Designing a minibinder for a Halobacteriales sensory transduction regulator

The surface this binder covers is a mostly helical patch on a sensory transduction regulator from Halobacteriales, where aromatic and aliphatic side chains lie among polar and charged ones. The binder, 65 residues long, lays two helices across it.

Target sequence: MREEQGSETKEALVSAFAEFGGENLRDIWLFDQSDFEMLYLRDDVADKLEEIDVSKFVDNERFGFVTRDTYDQLYYASYRYTVRGFDDFEQFRMFFADDERNVGVFASLDLKSGGHDYESLFQHVTDIASGYDVPTVAVAETDQ

Starting binder sequence: MKKMNKKERIKVAKHMIGDIKMAIRYEEIYVERYGKDDPFYEPIYQSMLETIEEVMALLRFVLNQ

Backbone model:
Amino acid sequence: MREEQGSETKEALVSAFAEFGGENLRDIWLFDQSDFEMLYLRDDVADKLEEIDVSKFVDNERFGFVTRDTYDQLYYASYRYTVRGFDDFEQFRMFFADDERNVGVFASLDLKSGGHDYESLFQHVTDIASGYDVPTVAVAETDQ
Amino acid sequence: MKKMNKKERIKVAKHMIGDIKMAIRYEEIYVERYGKDDPFYEPIYQSMLETIEEVMALLRFVLNQ
């Protein structure tokens, strides 16, 4: 039951990012404080990442859990998302609302003339999260 | 902006101190896993420092309410 509901959330997330990014969508990664999971990886990006340890990039994104928590302590503002710009792509990162777990997602997109409307993406993903359970990072089976 | 009473400020300050410790813990976990000689360590260390600086700025704001 829980695995089935988590799978539905992940499928809905991938669909939302794919609708948003189209051919510009490069990859999607789900992560928590310990683990991470690939939800999507475009074939040409997969070739570029063969010699890169994605775990190190995920470790860098985990600092966002701290920043998000700190802003949430203030009655002044709540964290929503972060966008990072690079020469050839952009990265979008947000976190799911869950009192007991720290779960986040990040995705990379090719640059687009006129830019991407990340506010719309955030609203769509937030709506998905409100309709489904917060996704759970899958742990690789040890006998594979 | 809502003003906090003294009890609320102390509670929030304690929480933010925990946030600083967590940022340090993430750097420690990275070092345990990859070592400080890892080529990607410097970005991780800078991310820790930036995170701590941001939490400290917000903590100062809370204490000056």
């Amino acid at each position: 039951m829980r695995e089935e509901q988590g799978s539905e959330t992940k499928e809905a997330l991938v669909s939302a990012f794919a609708e948003f990014g189209g051919e510009n969508l490069r990859d999607i990664w789900l992560f928590d404080q310990s683990d991470f999971e690939m939800l999507y990886l475009r074939d040409d990006v997969a070739d570029k990442l063969e010699e890169i340890d994605v775990s190190k990039f995920v470790d860098n994104e985990r600092f966002g859990f701290v920043t998000r928590d700190t802003y949430d302590q203030l009655y002044y503002a709540s964290y929503r998302y972060t966008v990072r710009g690079f020469d050839d792509f952009e990265q979008f990162r947000m976190f799911f609302a869950d009192d007991e777990r720290n779960v986040g997602v990040f995705a990379s997109l090719d640059l687009k003339s006129g830019g991407h409307d990340y506010e719309s993406l955030f609203q769509h993903v937030t709506d998905i999260a409100s309709g489904y359970d917060v996704p759970t990072v899958a742990v690789a089976e040890t006998d594979q | 902006m809502k003003k906090m009473n003294k009890k609320e400020r102390i509670k929030v300050a304690k929480h933010m101190i925990g946030d600083i410790k967590m940022a340090i813990r993430y750097e420690e976990i990275y070092v345990e896993r990859y070592g400080k000689d890892d080529p990607f360590y410097e970005p991780i260390y800078q991310s820790m420092l930036e995170t701590i600086e941001e939490v400290m700025a917000l903590l100062r704001f809370v204490l000056n309410q």

Every structure and outcome here comes from computation, and none has been confirmed by experiment. Each candidate makes one or more swaps in the parent, the best design so far, and is compared with it. Residues belong to the binder unless marked as the target's.

Problem: The A23E, I44F candidate and the parent are predicted to bind about equally. True or false?

Solution: False; the candidate is predicted to bind far worse. In the parent, Ala23 and Ile44 both lie against target Phe63, and Ile44 also meets target Asp59 and Asn60. The candidate cannot be placed reliably on the target. Larger side chains may crowd the target's ring, but neither swap can be blamed alone.

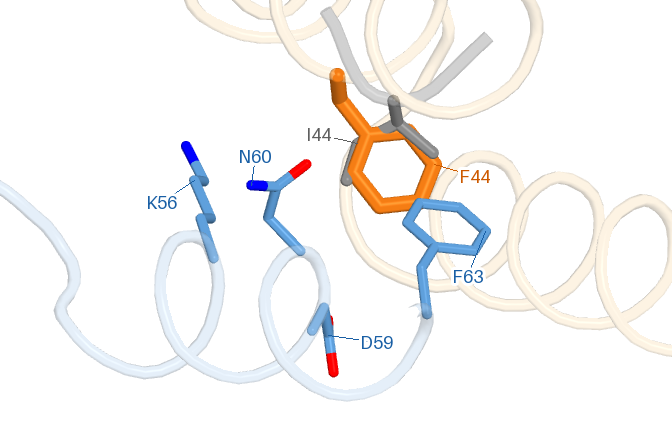
I44F beside target Asp59, Asn60 and Phe63, with the old side chain gray, the new one orange and target residues blue. The close-ups each come from a single predicted structure, whose polar contacts are dashed; the description keeps to bonds found in a majority of the models.

Problem: True or false: with Y30K and F40Y, predicted binding falls below the parent's.

Solution: True, far below. The parent's Tyr30 and Phe40 both rest against target Lys56, while the candidate's position is uncertain. A new lysine might repel the target's, or the added hydroxyl might fit poorly.

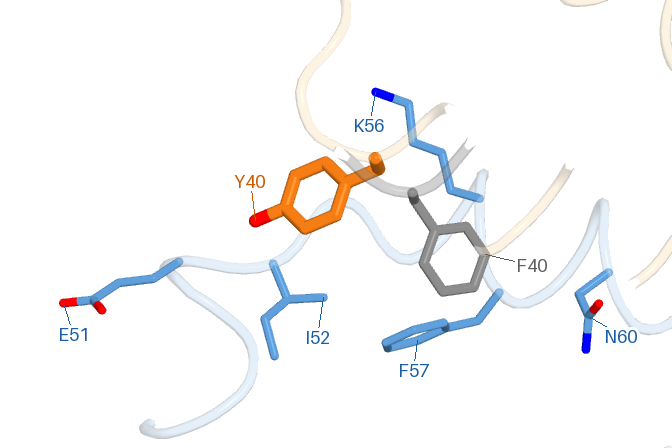
F40Y near target Lys56, Phe57 and Asn60.

Problem: Does Y30F bring stronger predicted binding than the parent's?

Solution: No; predicted binding about matches the parent's, and the parent stays. Phe30 keeps the tyrosine's contacts with target Lys56 and Asp59, suggesting that the ring does the work here.

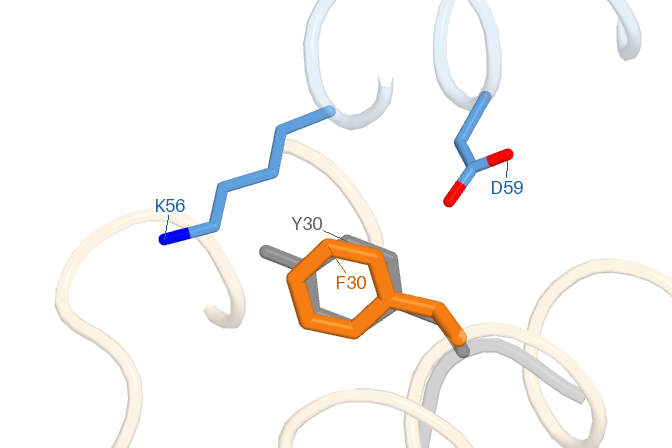
Y30F beside target Lys56 and Asp59.

Problem: Would the M16L candidate be expected to bind more weakly than the parent, or more strongly?

Solution: Probably neither; the predictions are roughly equal, and the swap is not kept. Leu16 still touches target Thr70 but trades target Leu74 for target Gln73. Elsewhere, Glu54 loses its hydrogen bond to target Tyr71 at no apparent net cost.

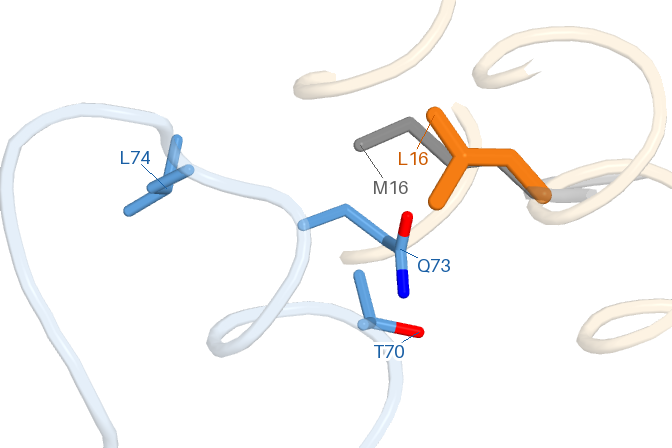
M16L with target Thr70, Gln73 and Leu74.

Problem: Rate Y26F for predicted binding: helps, hurts, or neutral?

Solution: It hurts. The ring still covers target Arg62, Phe63 and Val66, but without the hydroxyl it cannot hydrogen bond to target Gln33. That loss is a likely cause, though Phe40 also loses contact with target Asn60.

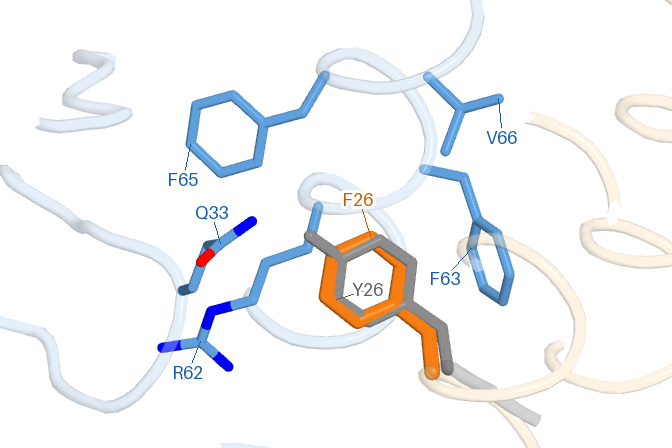
Y26F among target Gln33, Arg62, Phe63 and Val66.

Problem: The K2E candidate and the parent have about equal computed affinity. True or false?

Solution: True, and the parent stays. Lys2, in a loop, leans on target Tyr75, whereas Glu2 finds no lasting partner. Phe40 again parts from target Asn60, so neither contact seems essential.

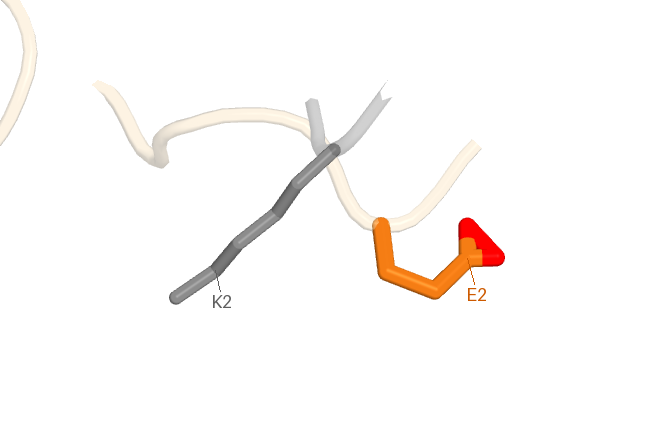
K2E, with the old binder laid onto the new pose and no target residue near enough to draw.

Problem: True or false: with M16Y and Y30M, the modelled binder no longer binds as well as the parent.

Solution: True, by a wide margin. Tyr16 gains a hydrogen bond to the backbone of target Thr70 and shifts from target Leu74 to target Gln73. Met30 leaves target Lys56 and only grazes target Asp59. Losing the ring at 30 may outweigh the new bond, or the bulk at 16 may itself be costly.

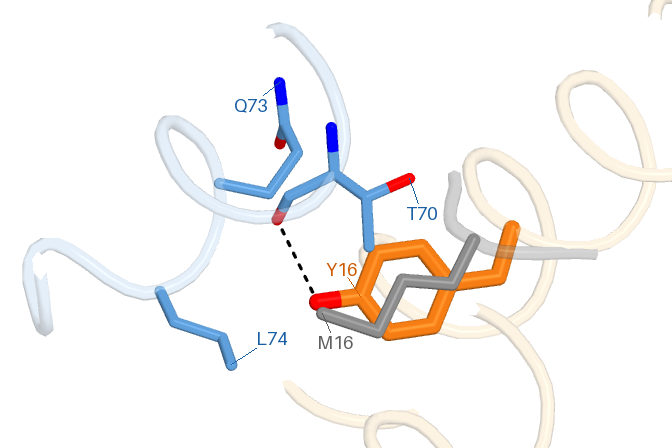
M16Y beside target Thr70, Gln73 and Leu74.

Problem: Do Y26V and E27L together strengthen predicted binding?

Solution: No, it weakens greatly, and no dependable bound arrangement emerges. Glu27 only brushes target Phe63 in the parent, whereas Tyr26 spans target Arg62, Phe63 and Val66 and bonds to target Gln33. The short valine is therefore the likelier cause, although the swaps are not separated.

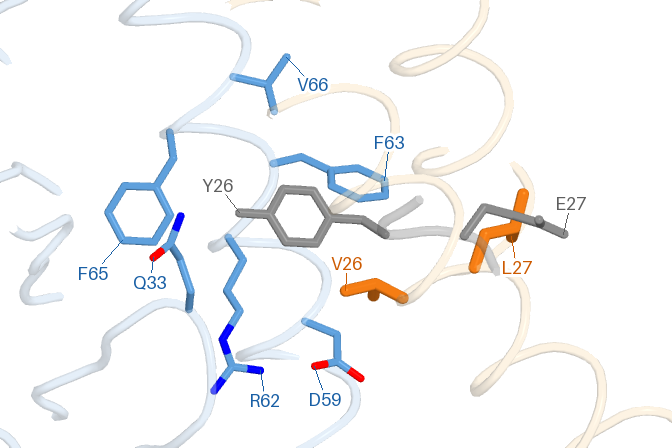
Y26V and E27L near target Gln33, Arg62, Phe63 and Val66.

Problem: Would A23K make predicted binding weaker or stronger?

Solution: Much weaker, most likely. Ala23 sets a small methyl group against target Phe63, and with lysine there the binder has no trustworthy placement. A long, charged side chain probably cannot fit this close, nonpolar spot.

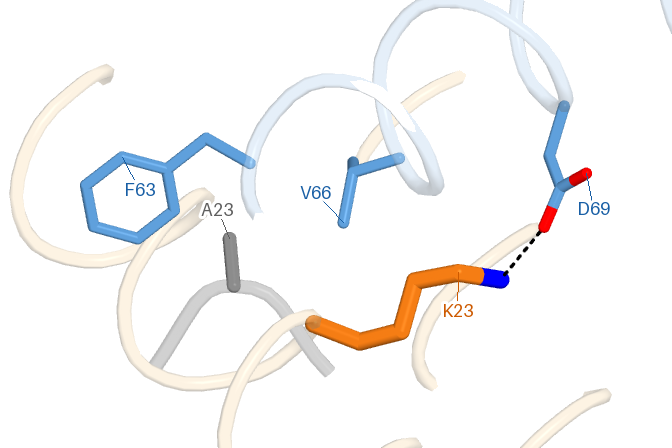
A23K near target Phe63, Val66 and Asp69.

Problem: Rate L58M for computed binding: helps, hurts, or neutral?

Solution: Neutral, so Leu58 stays. Methionine reaches the same target residues, Thr70, Tyr71 and Leu74, suggesting that this patch accepts more than one hydrophobic shape.

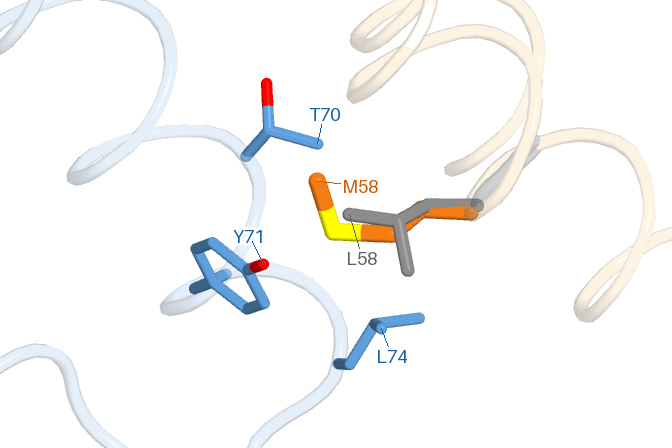
L58M with target Thr70, Tyr71 and Leu74.

Problem: The I44V candidate and the parent are expected to bind about equally. True or false?

Solution: False; the candidate is expected to bind worse. Valine, one carbon smaller, keeps target Phe63 but no longer reaches target Asp59 or Asn60. His15 also loses its hydrogen bond to target Gln73, and Phe40 its contact with target Asn60. Isoleucine's extra reach appears to fill useful space.

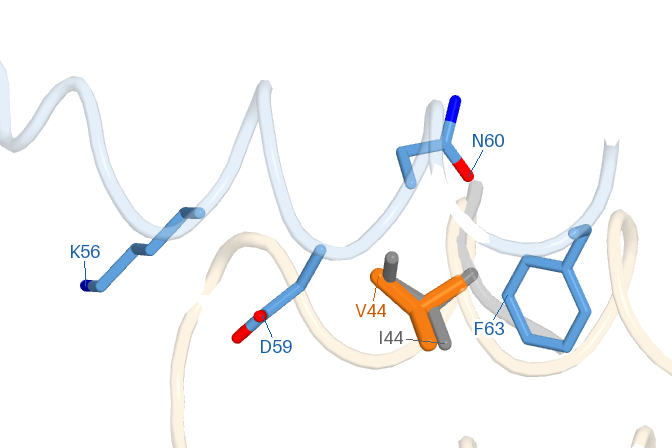
I44V beside target Asp59, Asn60 and Phe63.

Problem: True or false: with D19K, the binder is predicted to bind less well than the parent.

Solution: True. Lys19 replaces a like-charge pairing with a salt bridge to target Asp69, which looks attractive. However, it gives up Asp19's hydrogen bond to target Thr70 and contact with target Val66, while His15 loses its bond to target Asp69. The bridge apparently does not repay those losses.

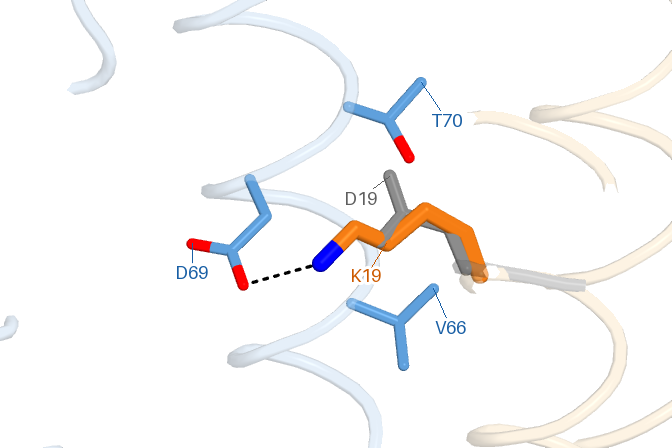
D19K with target Val66, Asp69 and Thr70.

Problem: Do D19F, Y34R and F40V bring stronger modelled binding?

Solution: No, it weakens sharply, leaving the binder's placement in doubt. In the parent, Asp19 hydrogen bonds to target Thr70, Tyr34 does so to target Ser55, and the rings of Tyr34 and Phe40 meet target Lys56. The swaps replace all these groups at once, so the damage cannot be apportioned.

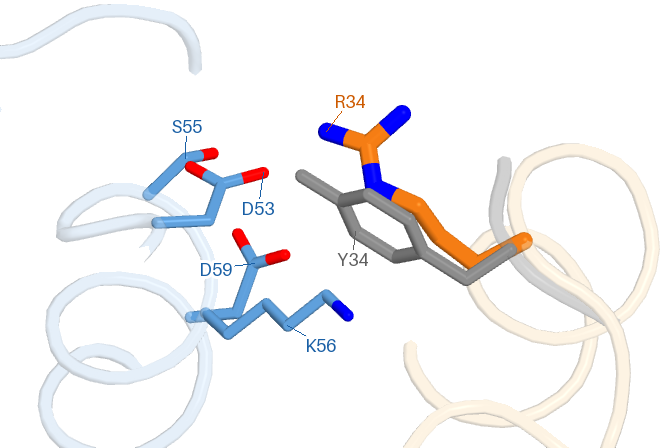
Y34R near target Asp53, Ser55 and Lys56, with the candidate laid onto the parent's pose.

Problem: Would the K2R, D19N candidate be predicted to bind more weakly than the parent, or more strongly?

Solution: More strongly, most likely, and it becomes the parent. Asn19 keeps the contact with target Val66 and the bond to target Thr70, and now hydrogen bonds to target Asp69 instead of facing it with a like charge. Glu54 gains a bond to target Thr67, and Val62 reaches target Leu74. Arg2 leaves target Tyr75 without finding a steady partner, so the neutral amide is the more plausible cause, though it is not tested alone.

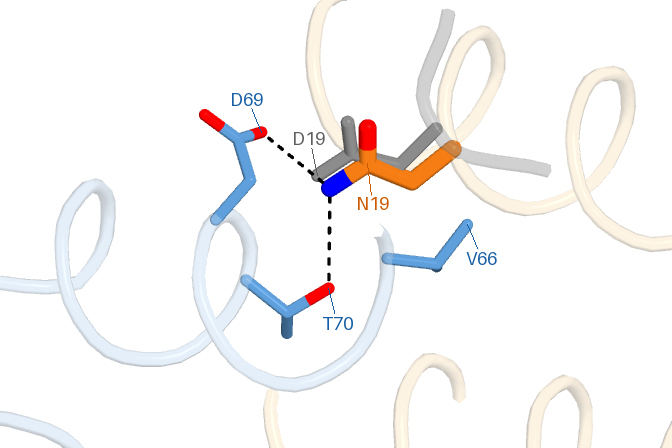
D19N with target Val66, Asp69 and Thr70.

Problem: Rate A23V for predicted binding: helps, hurts, or neutral?

Solution: Neutral, so Ala23 stays. Val23 keeps target Phe63 and adds target Val66, while Tyr26 loses that valine and settles against target Gln33. Glu54 loses its bond to target Tyr71. A slightly larger nonpolar residue seems to fit, with gains and losses cancelling.

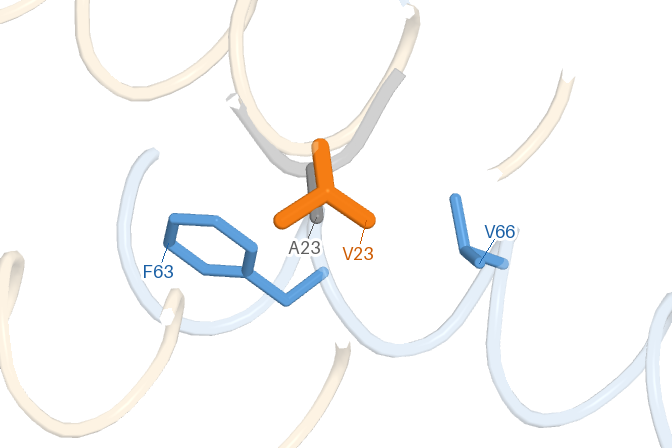
A23V beside target Phe63 and Val66.

Problem: With Y30F made in the current parent, predicted binding stays about equal. True or false?

Solution: False; this candidate is predicted to bind better and becomes the parent. Phe30 meets target Lys56 and Asp59 just as tyrosine does, and Tyr26 loses contact with target Val66, so the contacts do not explain the gain. The same swap is neutral in the starting design, so its effect may depend on the surrounding sequence.

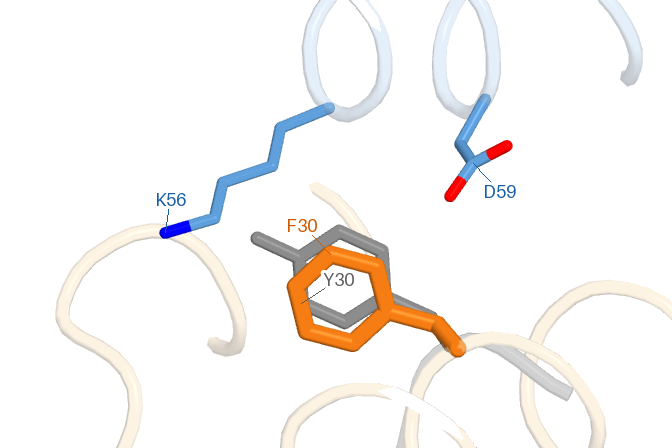
Y30F with target Lys56 and Asp59.

Problem: True or false: with H15T and I44V, computed binding falls short of the parent's.

Solution: True. Thr15 still touches target Gln73 but lacks histidine's hydrogen bond to target Asp69, and Asn19 loses its bond to that residue too. Val44 again keeps only target Phe63, and Tyr26 regains target Val66. Since I44V hurts alone in the starting design, the share due to H15T is unclear.

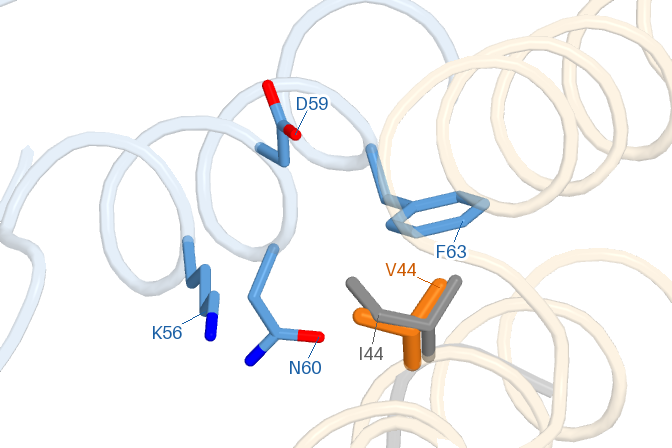
I44V near target Asp59, Asn60 and Phe63.

Problem: Do Y26G, P43A and L59M bring stronger predicted binding?

Solution: No, it weakens. Gly26 loses the bond to target Gln33 and the contact with target Arg62, and scarcely reaches target Phe63. Position 43 skims target Asn60 before and after, and Met59 loses only a faint contact with target Leu74. Removing the tyrosine is the likeliest cause.

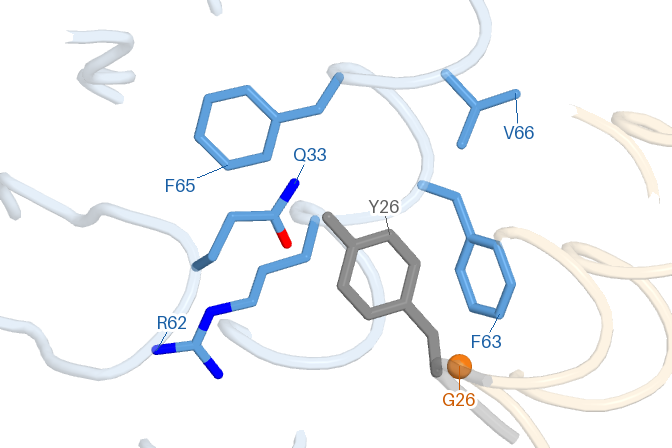
Y26G among target Gln33, Arg62, Phe63 and Val66.

Problem: Would P43V, L58V and F61W make predicted binding weaker or stronger?

Solution: Stronger, most likely, and all three swaps are kept. Trp61 retains phenylalanine's contact with target Tyr76 and adds target Leu74. Val58 keeps target Thr70 and Tyr71 and meets target Leu74, where this parent's Leu58 meets target Tyr76. Val43 still only skims target Asn60. Elsewhere, Tyr26 regains target Val66 and Glu54 settles against target Thr67, while Met16 leaves target Leu74 and Glu54 loses its bond to target Tyr71. A larger ring beside a smaller neighbour may fit this patch better, but no swap is isolated.

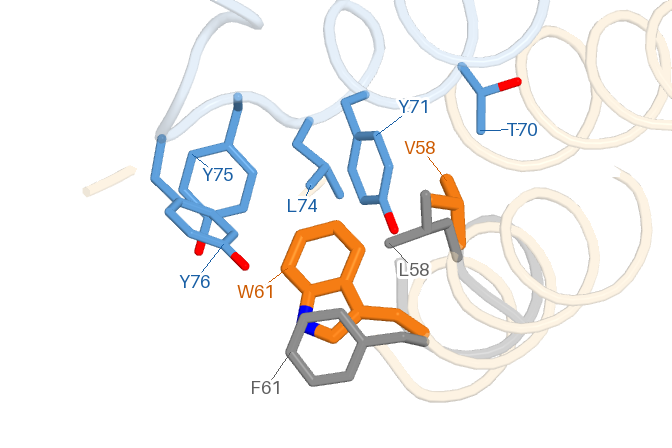
L58V and F61W with target Thr70, Tyr71, Leu74 and Tyr76.

This last candidate is the best overall. It carries K2R, D19N, Y30F, P43V, L58V and F61W, and is predicted to bind far better than the starting design, through a confidently modelled interface.

Final binder sequence: MRKMNKKERIKVAKHMIGNIKMAIRYEEIFVERYGKDDPFYEVIYQSMLETIEEVMAVLRWVLNQ

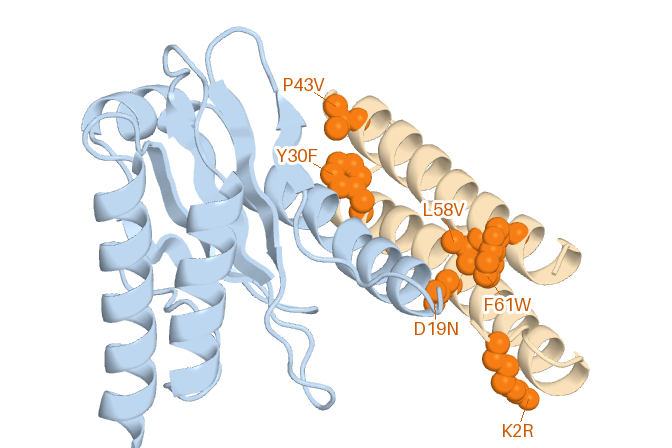
The whole final complex, with the target pale blue, the binder pale orange and side chains that differ from the start as orange spheres.

The predictions favor a close, nonpolar fit around target Phe63 and Val66: alanine or valine at binder position 23, isoleucine at 44, and a tyrosine at 26 whose hydroxyl reaches target Gln33. Met22, Ser47, Met48 and Thr51 complete this region but are untested. Near target Lys56, the favored designs keep aromatic rings at 30, 34 and 40. Beside target Asp69 and Thr70, they offer hydrogen bonds from His15 and a neutral Asn19. Over target Leu74 and Tyr76, they use hydrophobic residues at 58 and 61, valine and tryptophan in the best design.

The predictions argue against a long, charged residue at 23, lysine at 19, a shorter side chain at 44 and loss of the hydroxyl at 26. Removing the rings near target Lys56 also looks risky, although that evidence comes only from combined swaps.